Biochemist: The target is a bacterial lipid/polyisoprenoid-binding YceI-like domain-containing protein: MTTRKTVFFTLMLYTLGSVAALSAECVYMPDKDGFGFSFTAYGAPDKSYVVSQNTFKVYTLASPNGTLRGATIDIDATSLDTSADLSNGMGGYWAPGIAQLRDMNVVNGLFKQFANPGKIHAKVDSISGDRLSLLVTMNEVTAPVEMVLEEKDSMLHARGSFDLLEDFQADSAFAALEQICTIAWHKGKSWSDVDIEFHVPVQKDCS

The starting minibinder is: MSIREEMYQIVQEVFRHLAKHNGVSKEDEDKLLSLLEDVYKKGDEESYKKLISFAKSIFPDFDVEQVEEALSFLINNN

A model of the two together, with the target as the first chain:
Amino acid sequence: MTTRKTVFFTLMLYTLGSVAALSAECVYMPDKDGFGFSFTAYGAPDKSYVVSQNTFKVYTLASPNGTLRGATIDIDATSLDTSADLSNGMGGYWAPGIAQLRDMNVVNGLFKQFANPGKIHAKVDSISGDRLSLLVTMNEVTAPVEMVLEEKDSMLHARGSFDLLEDFQADSAFAALEQICTIAWHKGKSWSDVDIEFHVPVQKDCS
Amino acid sequence: MSIREEMYQIVQEVFRHLAKHNGVSKEDEDKLLSLLEDVYKKGDEESYKKLISFAKSIFPDFDVEQVEEALSFLINNN
Repeated sequence: MTTRKTVFFTLMLYTLGSVAALSAECVYMPDKDGFGFSFTAYGAPDKSYVVSQNTFKVYTLASPNGTLRGATIDIDATSLDTSADLSNGMGGYWAPGIAQLRDMNVVNGLFKQFANPGKIHAKVDSISGDRLSLLVTMNEVTAPVEMVLEEKDSMLHARGSFDLLEDFQADSAFAALEQICTIAWHKGKSWSDVDIEFHVPVQKDCS
Repeated sequence: MSIREEMYQIVQEVFRHLAKHNGVSKEDEDKLLSLLEDVYKKGDEESYKKLISFAKSIFPDFDVEQVEEALSFLINNN
């Protein structure tokens, strides 16, 4: 019956076409001026203490081919800025300087204790469909972080997570951070897992 | 200047901002800063407890978490 063969052929074409149209044939051309990124860290035994929208003020972007694949960031981790979390309307008055105190503790207790102190590097290694592999280097360890992509209104959003201990062998630096921070600061527990995001305006070329 | 001295100076400014925001008297502000100096110089739990107790008494919405990290640093690195 022609209808059954036509439906099967149409489904095969749509399936093949969908895979080909959604696969790695598209090239993203980022607009560095609209780039942003942040990370989220956790405290308390139940992870209920959340410090979000943390970033670094000093970094250098490069995109040698004008594409997102192969783009890099070099971060001065001593430029840590956790002040956005305090301004989110979490309640009450937060005096100027509070984020600076937190930033100093994290910089001196964690990032300066890395084998390559105060430096973080990342490179977009590959992009396939809605997945991006980000190669992150810190503590002289390079590890891949898988990012999930979402494009909306010409803005590309990427989200992923890593673990400082499992992925970057940061046991010494993390222990140093906990020695600086007393039991009250992380509500009794610091967590080594970190959520990361970046966003960048893109033009997409799917020729 | 040492990291410990820098943190102490920032906590002094945080307390001055809190005092201004809450409209506390000059006398209470001076006592608050004196108790903070005791934490800086002595670096012990007794001076910490006295400071926190007084801060809670003069700041109606005081969230100790605002300064707790820095105060613990001053104590642990005396």

Every structure and effect discussed here comes from a prediction rather than a measurement.

Suppose we introduce I10L+E69L. What happens to binding?

Structural biologist: Predicted binding decreases. In the starting design, our parent for now, Ile10 on helix 1 rests against the target's Gly97, Gln100 and Leu101, and Glu69 on helix 4 meets target Cys181. The mutant has no reliable placement on the target, and either substitution could be responsible.

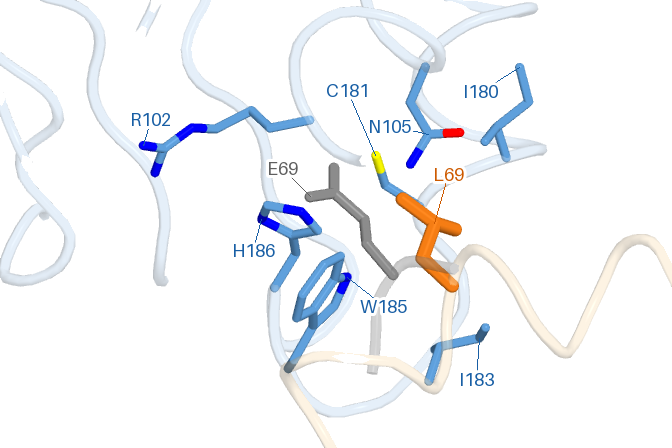
E69L, with the old side chain gray, the new one orange and target residues blue, including Ile180, Cys181 and Trp185. These views use one predicted model apiece and draw its polar contacts as dashes; a bond that most other predictions lack is treated as absent in the text.

Biochemist: Would the N76I mutant outcompete the parent for the target?

Structural biologist: No, it is predicted to lose. Binder Asn76, on helix 4, only grazes the target's Gln179, Ile180 and Thr182, yet with isoleucine the binding mode becomes uncertain. Such faint contacts don't explain the loss.

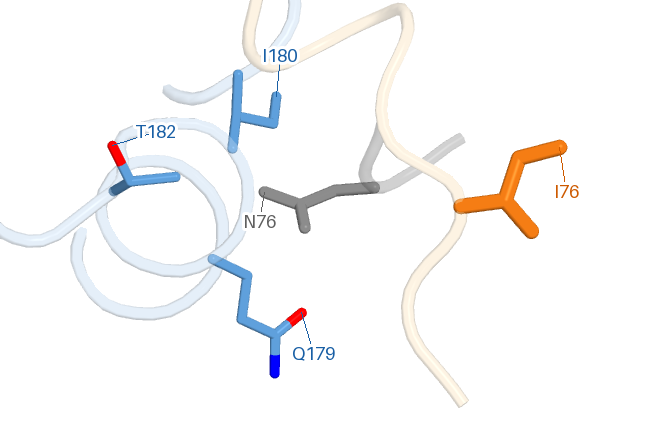
N76I laid onto the parent's pose, beside target Gln179, Ile180 and Thr182.

Biochemist: How would you categorise V14W+A70V: affinity-enhancing, affinity-reducing or affinity-neutral?

Structural biologist: Affinity-reducing, as modelled. The binder's Val14, on helix 1, fits against target Ala95, Gly97 and Ile98, while its Ala70, on helix 4, touches target Leu101. No convincing complex emerges for the mutant. Both substitutions add bulk, so crowding at either site is plausible.

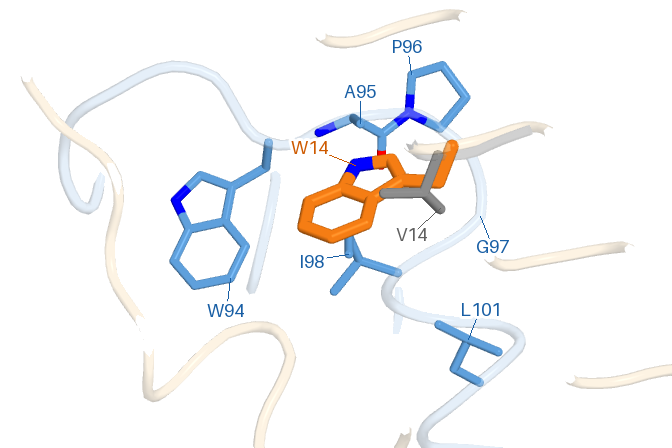
V14W laid onto the parent's pose, near target Ala95, Gly97 and Ile98.

Biochemist: Consider L18K. Does it raise, lower or preserve binding?

Structural biologist: It lowers predicted binding. Leu18 on binder helix 1 lies against the target's Tyr93 and Ala95, and the lysine mutant cannot be placed with confidence. I infer that this loop patch prefers a nonpolar partner, since a charged group is costly to take out of water.

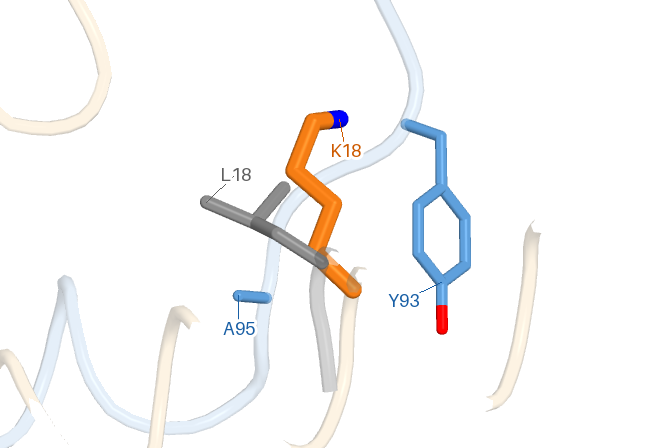
L18K with target Tyr93 and Ala95.

Biochemist: Would E6F make a stronger or a weaker candidate?

Structural biologist: Weaker, the prediction suggests. Glu6 on binder helix 1 leans on target Met104. Phenylalanine might seem a natural partner for methionine, but the mutant finds no dependable pose. Perhaps this site suits a side chain that offers carbon atoms to Met104 while keeping a charged tip in water.

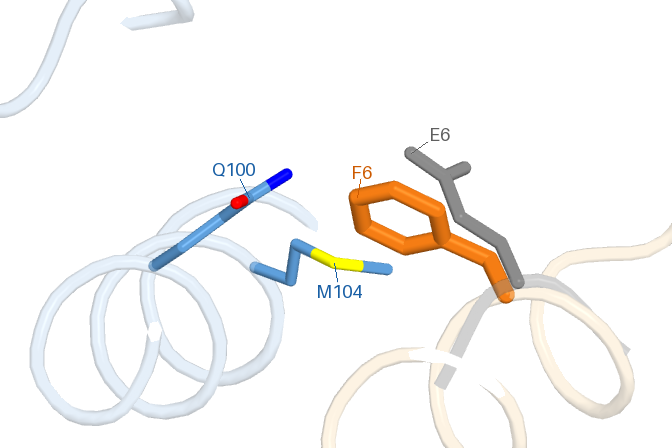
E6F laid onto the parent's pose, with target Gln100 and Met104.

Biochemist: If we introduce M7Y+E69N, what happens to binding?

Structural biologist: Computed binding increases, and this mutant becomes the parent. On binder helix 1, Tyr7 keeps methionine's contacts with target Met104 and Asn105 and adds hydrogen bonds to the backbone and side chain of Asn105. Binder Asn69 touches target Cys181 just as glutamate does, and binder Ile10 gains contact with Met104. Tyrosine offers both a packing surface and a hydroxyl, which may suit this partly polar patch, though this pair alone can't assign the credit.

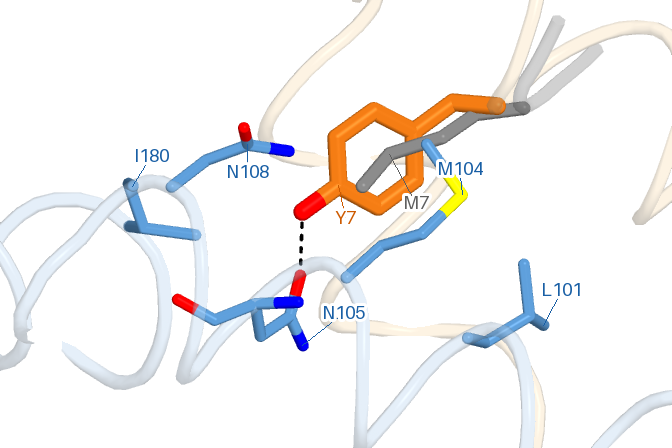
M7Y among target Leu101, Met104, Asn105 and Asn108.

Biochemist: Would I3L outcompete this new parent?

Structural biologist: Plausibly not; they are predicted to be evenly matched, so the parent stays. Either side chain at this spot on binder helix 1 touches target Asn108, so the position of the branch seems to matter little.

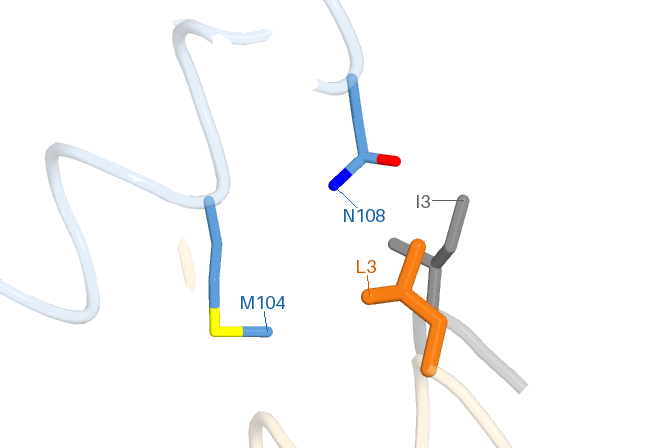
I3L beside target Met104 and Asn108.

Biochemist: Is E65Q affinity-enhancing, affinity-reducing or affinity-neutral?

Structural biologist: Affinity-neutral by prediction, and it isn't kept. Neither residue at this helix 4 position holds a lasting contact with the target. Elsewhere, binder Glu45 gains contact with target Trp185 as binder Glu68 loses it, binder Ile75 reaches target Ile183, and binder Asn76 hydrogen-bonds to the backbone of target Gln179, all without evident net benefit.

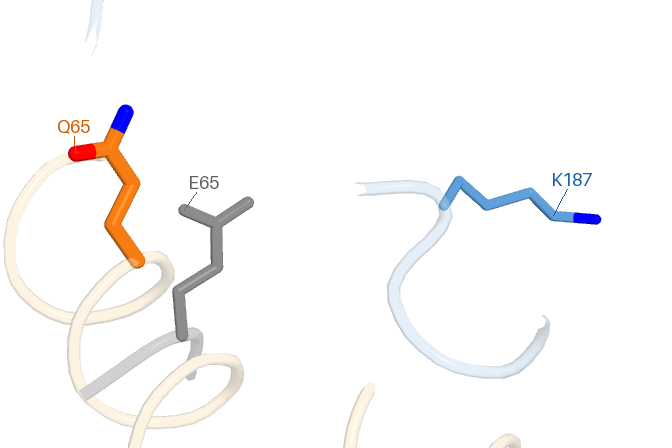
E65Q with target Lys187.

Biochemist: Take V14L+Y48I. Does it raise, lower or preserve binding?

Structural biologist: It lowers modelled binding sharply. The parent's Val14 sits against target Gly97 and Ile98, and its Tyr48, on helix 3, against target Trp185. The mutant's placement is unresolved. Leucine may be too large at position 14, or the aromatic contact with the tryptophan may be missed; I can't separate the two.

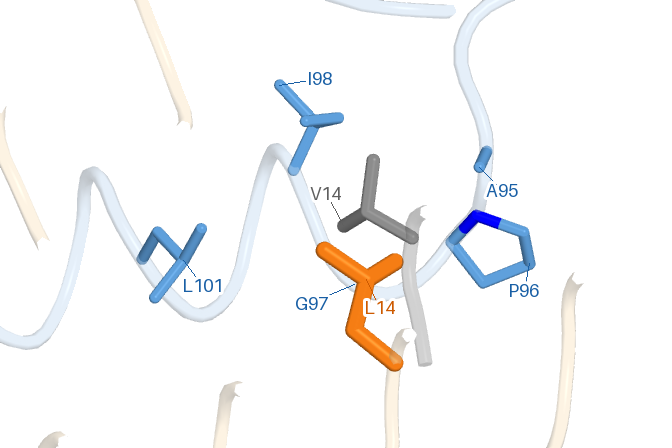
V14L near target Ala95, Gly97, Ile98 and Leu101.

Biochemist: Is the E6M mutant a stronger or a weaker candidate?

Structural biologist: Much weaker, by the prediction. Binder Glu6 still contacts target Met104 in the parent, while the mutant has no trustworthy pose. Two different hydrophobic replacements now fare badly here, which suggests that glutamate's charge or polarity matters, although no salt bridge appears to account for it.

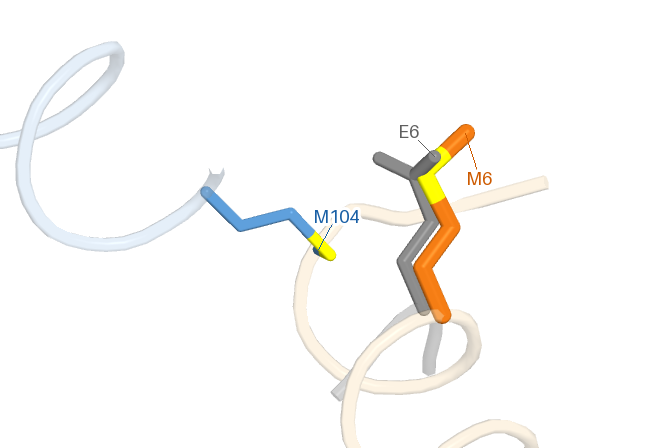
E6M beside target Met104.

Biochemist: Say we introduce L18S+E68Y. What happens to binding?

Structural biologist: It is expected to decrease. In the parent, Leu18 covers target Tyr93 and Ala95, and Glu68 on helix 4 touches target Trp185. The mutant settles into no clear arrangement. Serine, like lysine earlier, takes away a hydrophobic side chain at position 18, but E68Y could also contribute.

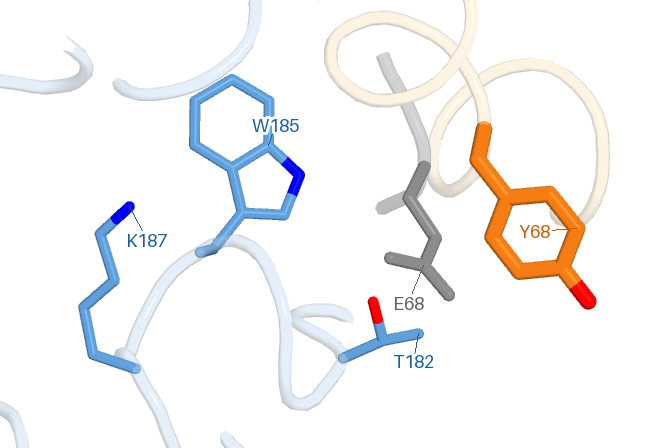
E68Y with target Thr182, Trp185 and Lys187.

Biochemist: Would the F62H mutant outcompete the parent?

Structural biologist: Yes, it is predicted to, and it becomes the parent. Phe62 on binder helix 4 has no consistent target contact, whereas histidine hydrogen-bonds to the backbone of target Tyr93 and lies against Trp94. A ring with polar nitrogens can engage a loop backbone as phenylalanine cannot, which probably helps.

The surrounding contacts change too. Binder Gln66 gains a hydrogen bond to the backbone of target Ala95, and binder Asn69 and Phe73 reach target Trp185 and Asn105, respectively. Binder Tyr7 loses its packing and side-chain hydrogen bond with Asn105, and binder Glu68 leaves Trp185.

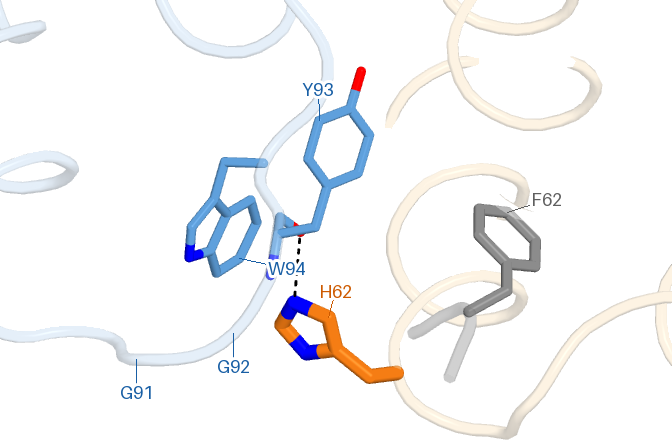
F62H alongside target Gly91, Gly92, Tyr93 and Trp94.

Biochemist: How would you categorise the effect of Y7V+H17F on affinity?

Structural biologist: Strongly affinity-reducing, as computed. The parent's Tyr7 nestles against target Leu101 and Met104, with hydrogen bonds to Asn108 and the backbones of Met104 and Asn105. Its His17, also on helix 1, touches target Pro96. No credible complex is found for the mutant. Valine lacks tyrosine's reach and hydroxyl, a plausible cost, but H17F may share the blame.

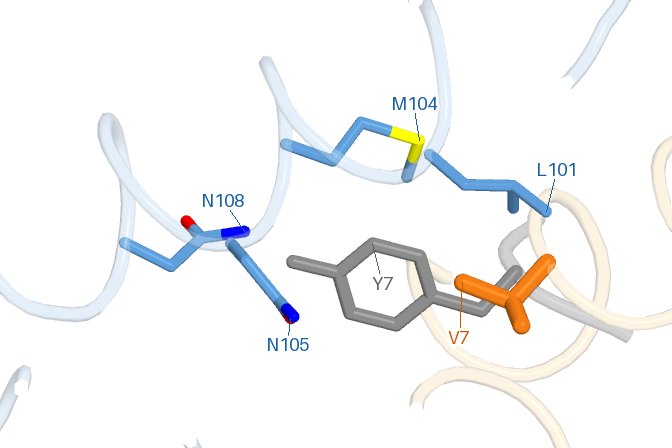
Y7V with target Leu101, Met104, Asn105 and Asn108.

Biochemist: Consider E65Q+N69E. Is binding raised, lowered or preserved?

Structural biologist: Preserved, in the prediction, so the parent stands. Binder Glu65 skims target Ala184 and Trp185, and glutamine makes no regular contact. At binder position 69, glutamate trades asparagine's hydrogen bond to the Ala184 backbone for one to Trp185, and rests against both, apparently an even exchange. Restoring Glu69 at no clear cost hints that tyrosine drives the earlier M7Y+E69N gain, though the background now differs.

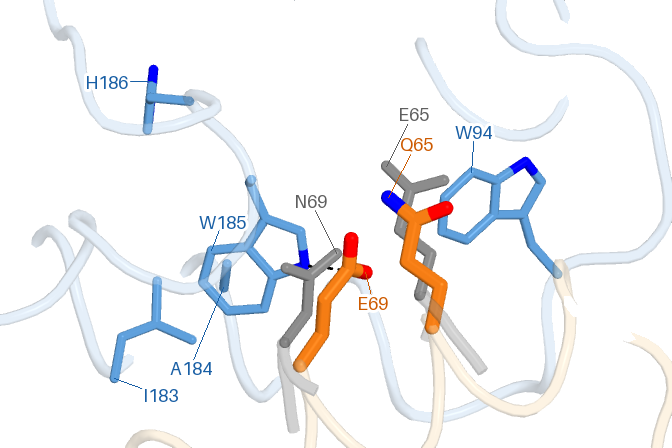
E65Q+N69E near target Trp94, Ala184 and Trp185.

Biochemist: Would I10V+H17D be a stronger or a weaker candidate?

Structural biologist: Far stronger, as predicted, and it takes over as parent. Binder Val10 keeps isoleucine's contacts with target Gly97, Gln100 and Leu101 but lets go of Met104. Where binder His17 presses on target Pro96, aspartate only brushes Tyr93, Ala95 and Pro96. Meanwhile binder Tyr7 regains its hydrogen bond to the side chain of target Asn105, and binder Val14 regains target Ala95. Smaller side chains may let helix 1 seat better, but neither substitution is isolated, and the contacts only partly explain so large a gain.

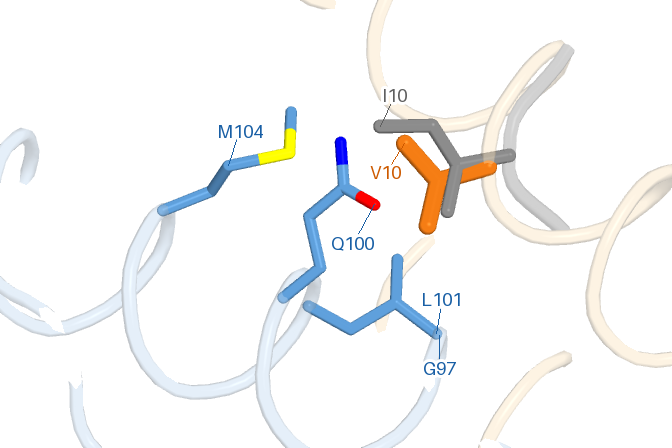
I10V among target Gly97, Gln100, Leu101 and Met104.

Biochemist: What happens to binding if we introduce F73I?

Structural biologist: Predicted binding stays put, and so does the parent. Phe73 on binder helix 4 spans target Leu101, Arg102, Asn105 and Ile183, while isoleucine reaches only Leu101. The ring's wider contacts apparently add little.

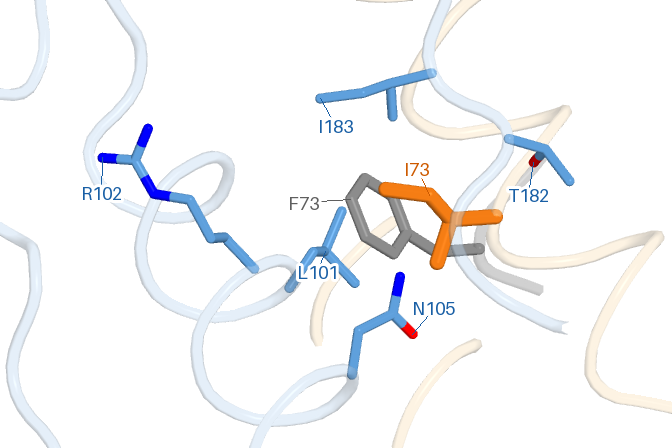
F73I with target Leu101, Arg102, Asn105 and Ile183.

Biochemist: Would H21L outcompete the parent?

Structural biologist: No, it is predicted to lose by a wide margin. His21 on binder helix 1 lies against target Tyr93; leucine meets Ala95 instead, and the binder shifts. Its Val10 swaps target Gly97 for Met104, its Val14 loses target Ala95, and its Leu18 loses target Tyr93. New contacts from binder Ala70 to target Leu101 and binder Phe73 to target Ile180 don't compensate. The histidine ring against the tyrosine may help hold the helix in register.

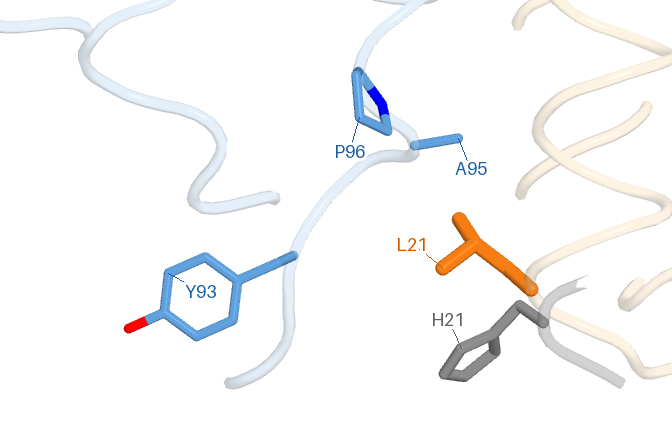
H21L beside target Tyr93, Ala95 and Pro96.

Biochemist: Which design comes out best overall?

Structural biologist: The one carrying M7Y+I10V+H17D+F62H+E69N. It is predicted to bind far better than the starting design, with a confidently modelled interface. Its sequence is: MSIREEYYQVVQEVFRDLAKHNGVSKEDEDKLLSLLEDVYKKGDEESYKKLISFAKSIFPDHDVEQVENALSFLINNN

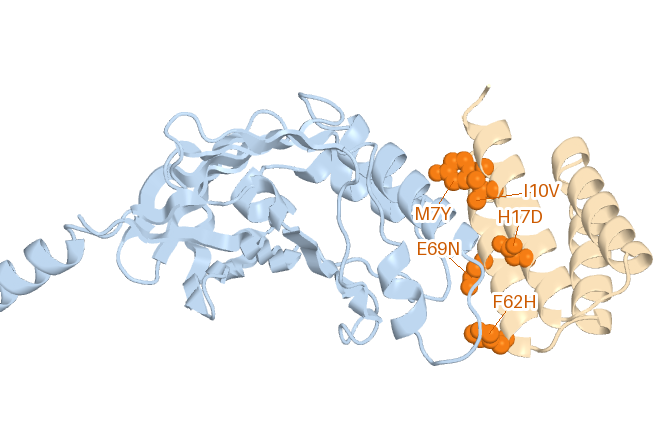
The whole final complex, with the target pale blue, the binder pale orange and the side chains that differ from the start as orange spheres.

Biochemist: So what does this target want from a binder?

Structural biologist: The predictions favor compact hydrophobic packing flanked by hydrogen bonds. On binder helix 1, that means valines at 10, 11 and 14 against the target stretch from Ala95 to Leu101, with Leu18 and His21 meeting target Tyr93. Tyrosine at binder position 7 adds both packing and hydrogen bonds around target Met104, Asn105 and Asn108.

On helix 4, they favor polar side chains that engage the target's loop backbone: binder His62 and Gln66 both bond to target Tyr93 and lie against Trp94. Further along, binder Asn77 hydrogen-bonds to target Asn105. There is some latitude in the binder, with isoleucine or leucine at 3, glutamate or glutamine at 65, asparagine or glutamate at 69, and phenylalanine or isoleucine at 73.

They disfavor hydrophobic replacements for binder Glu6, lysine at 18, leucine at 21 and isoleucine at 76. Larger residues at 14, serine at 18 and valine at 7 also look risky, while smaller residues at 10 and 17 look helpful, but those lessons rest on paired substitutions.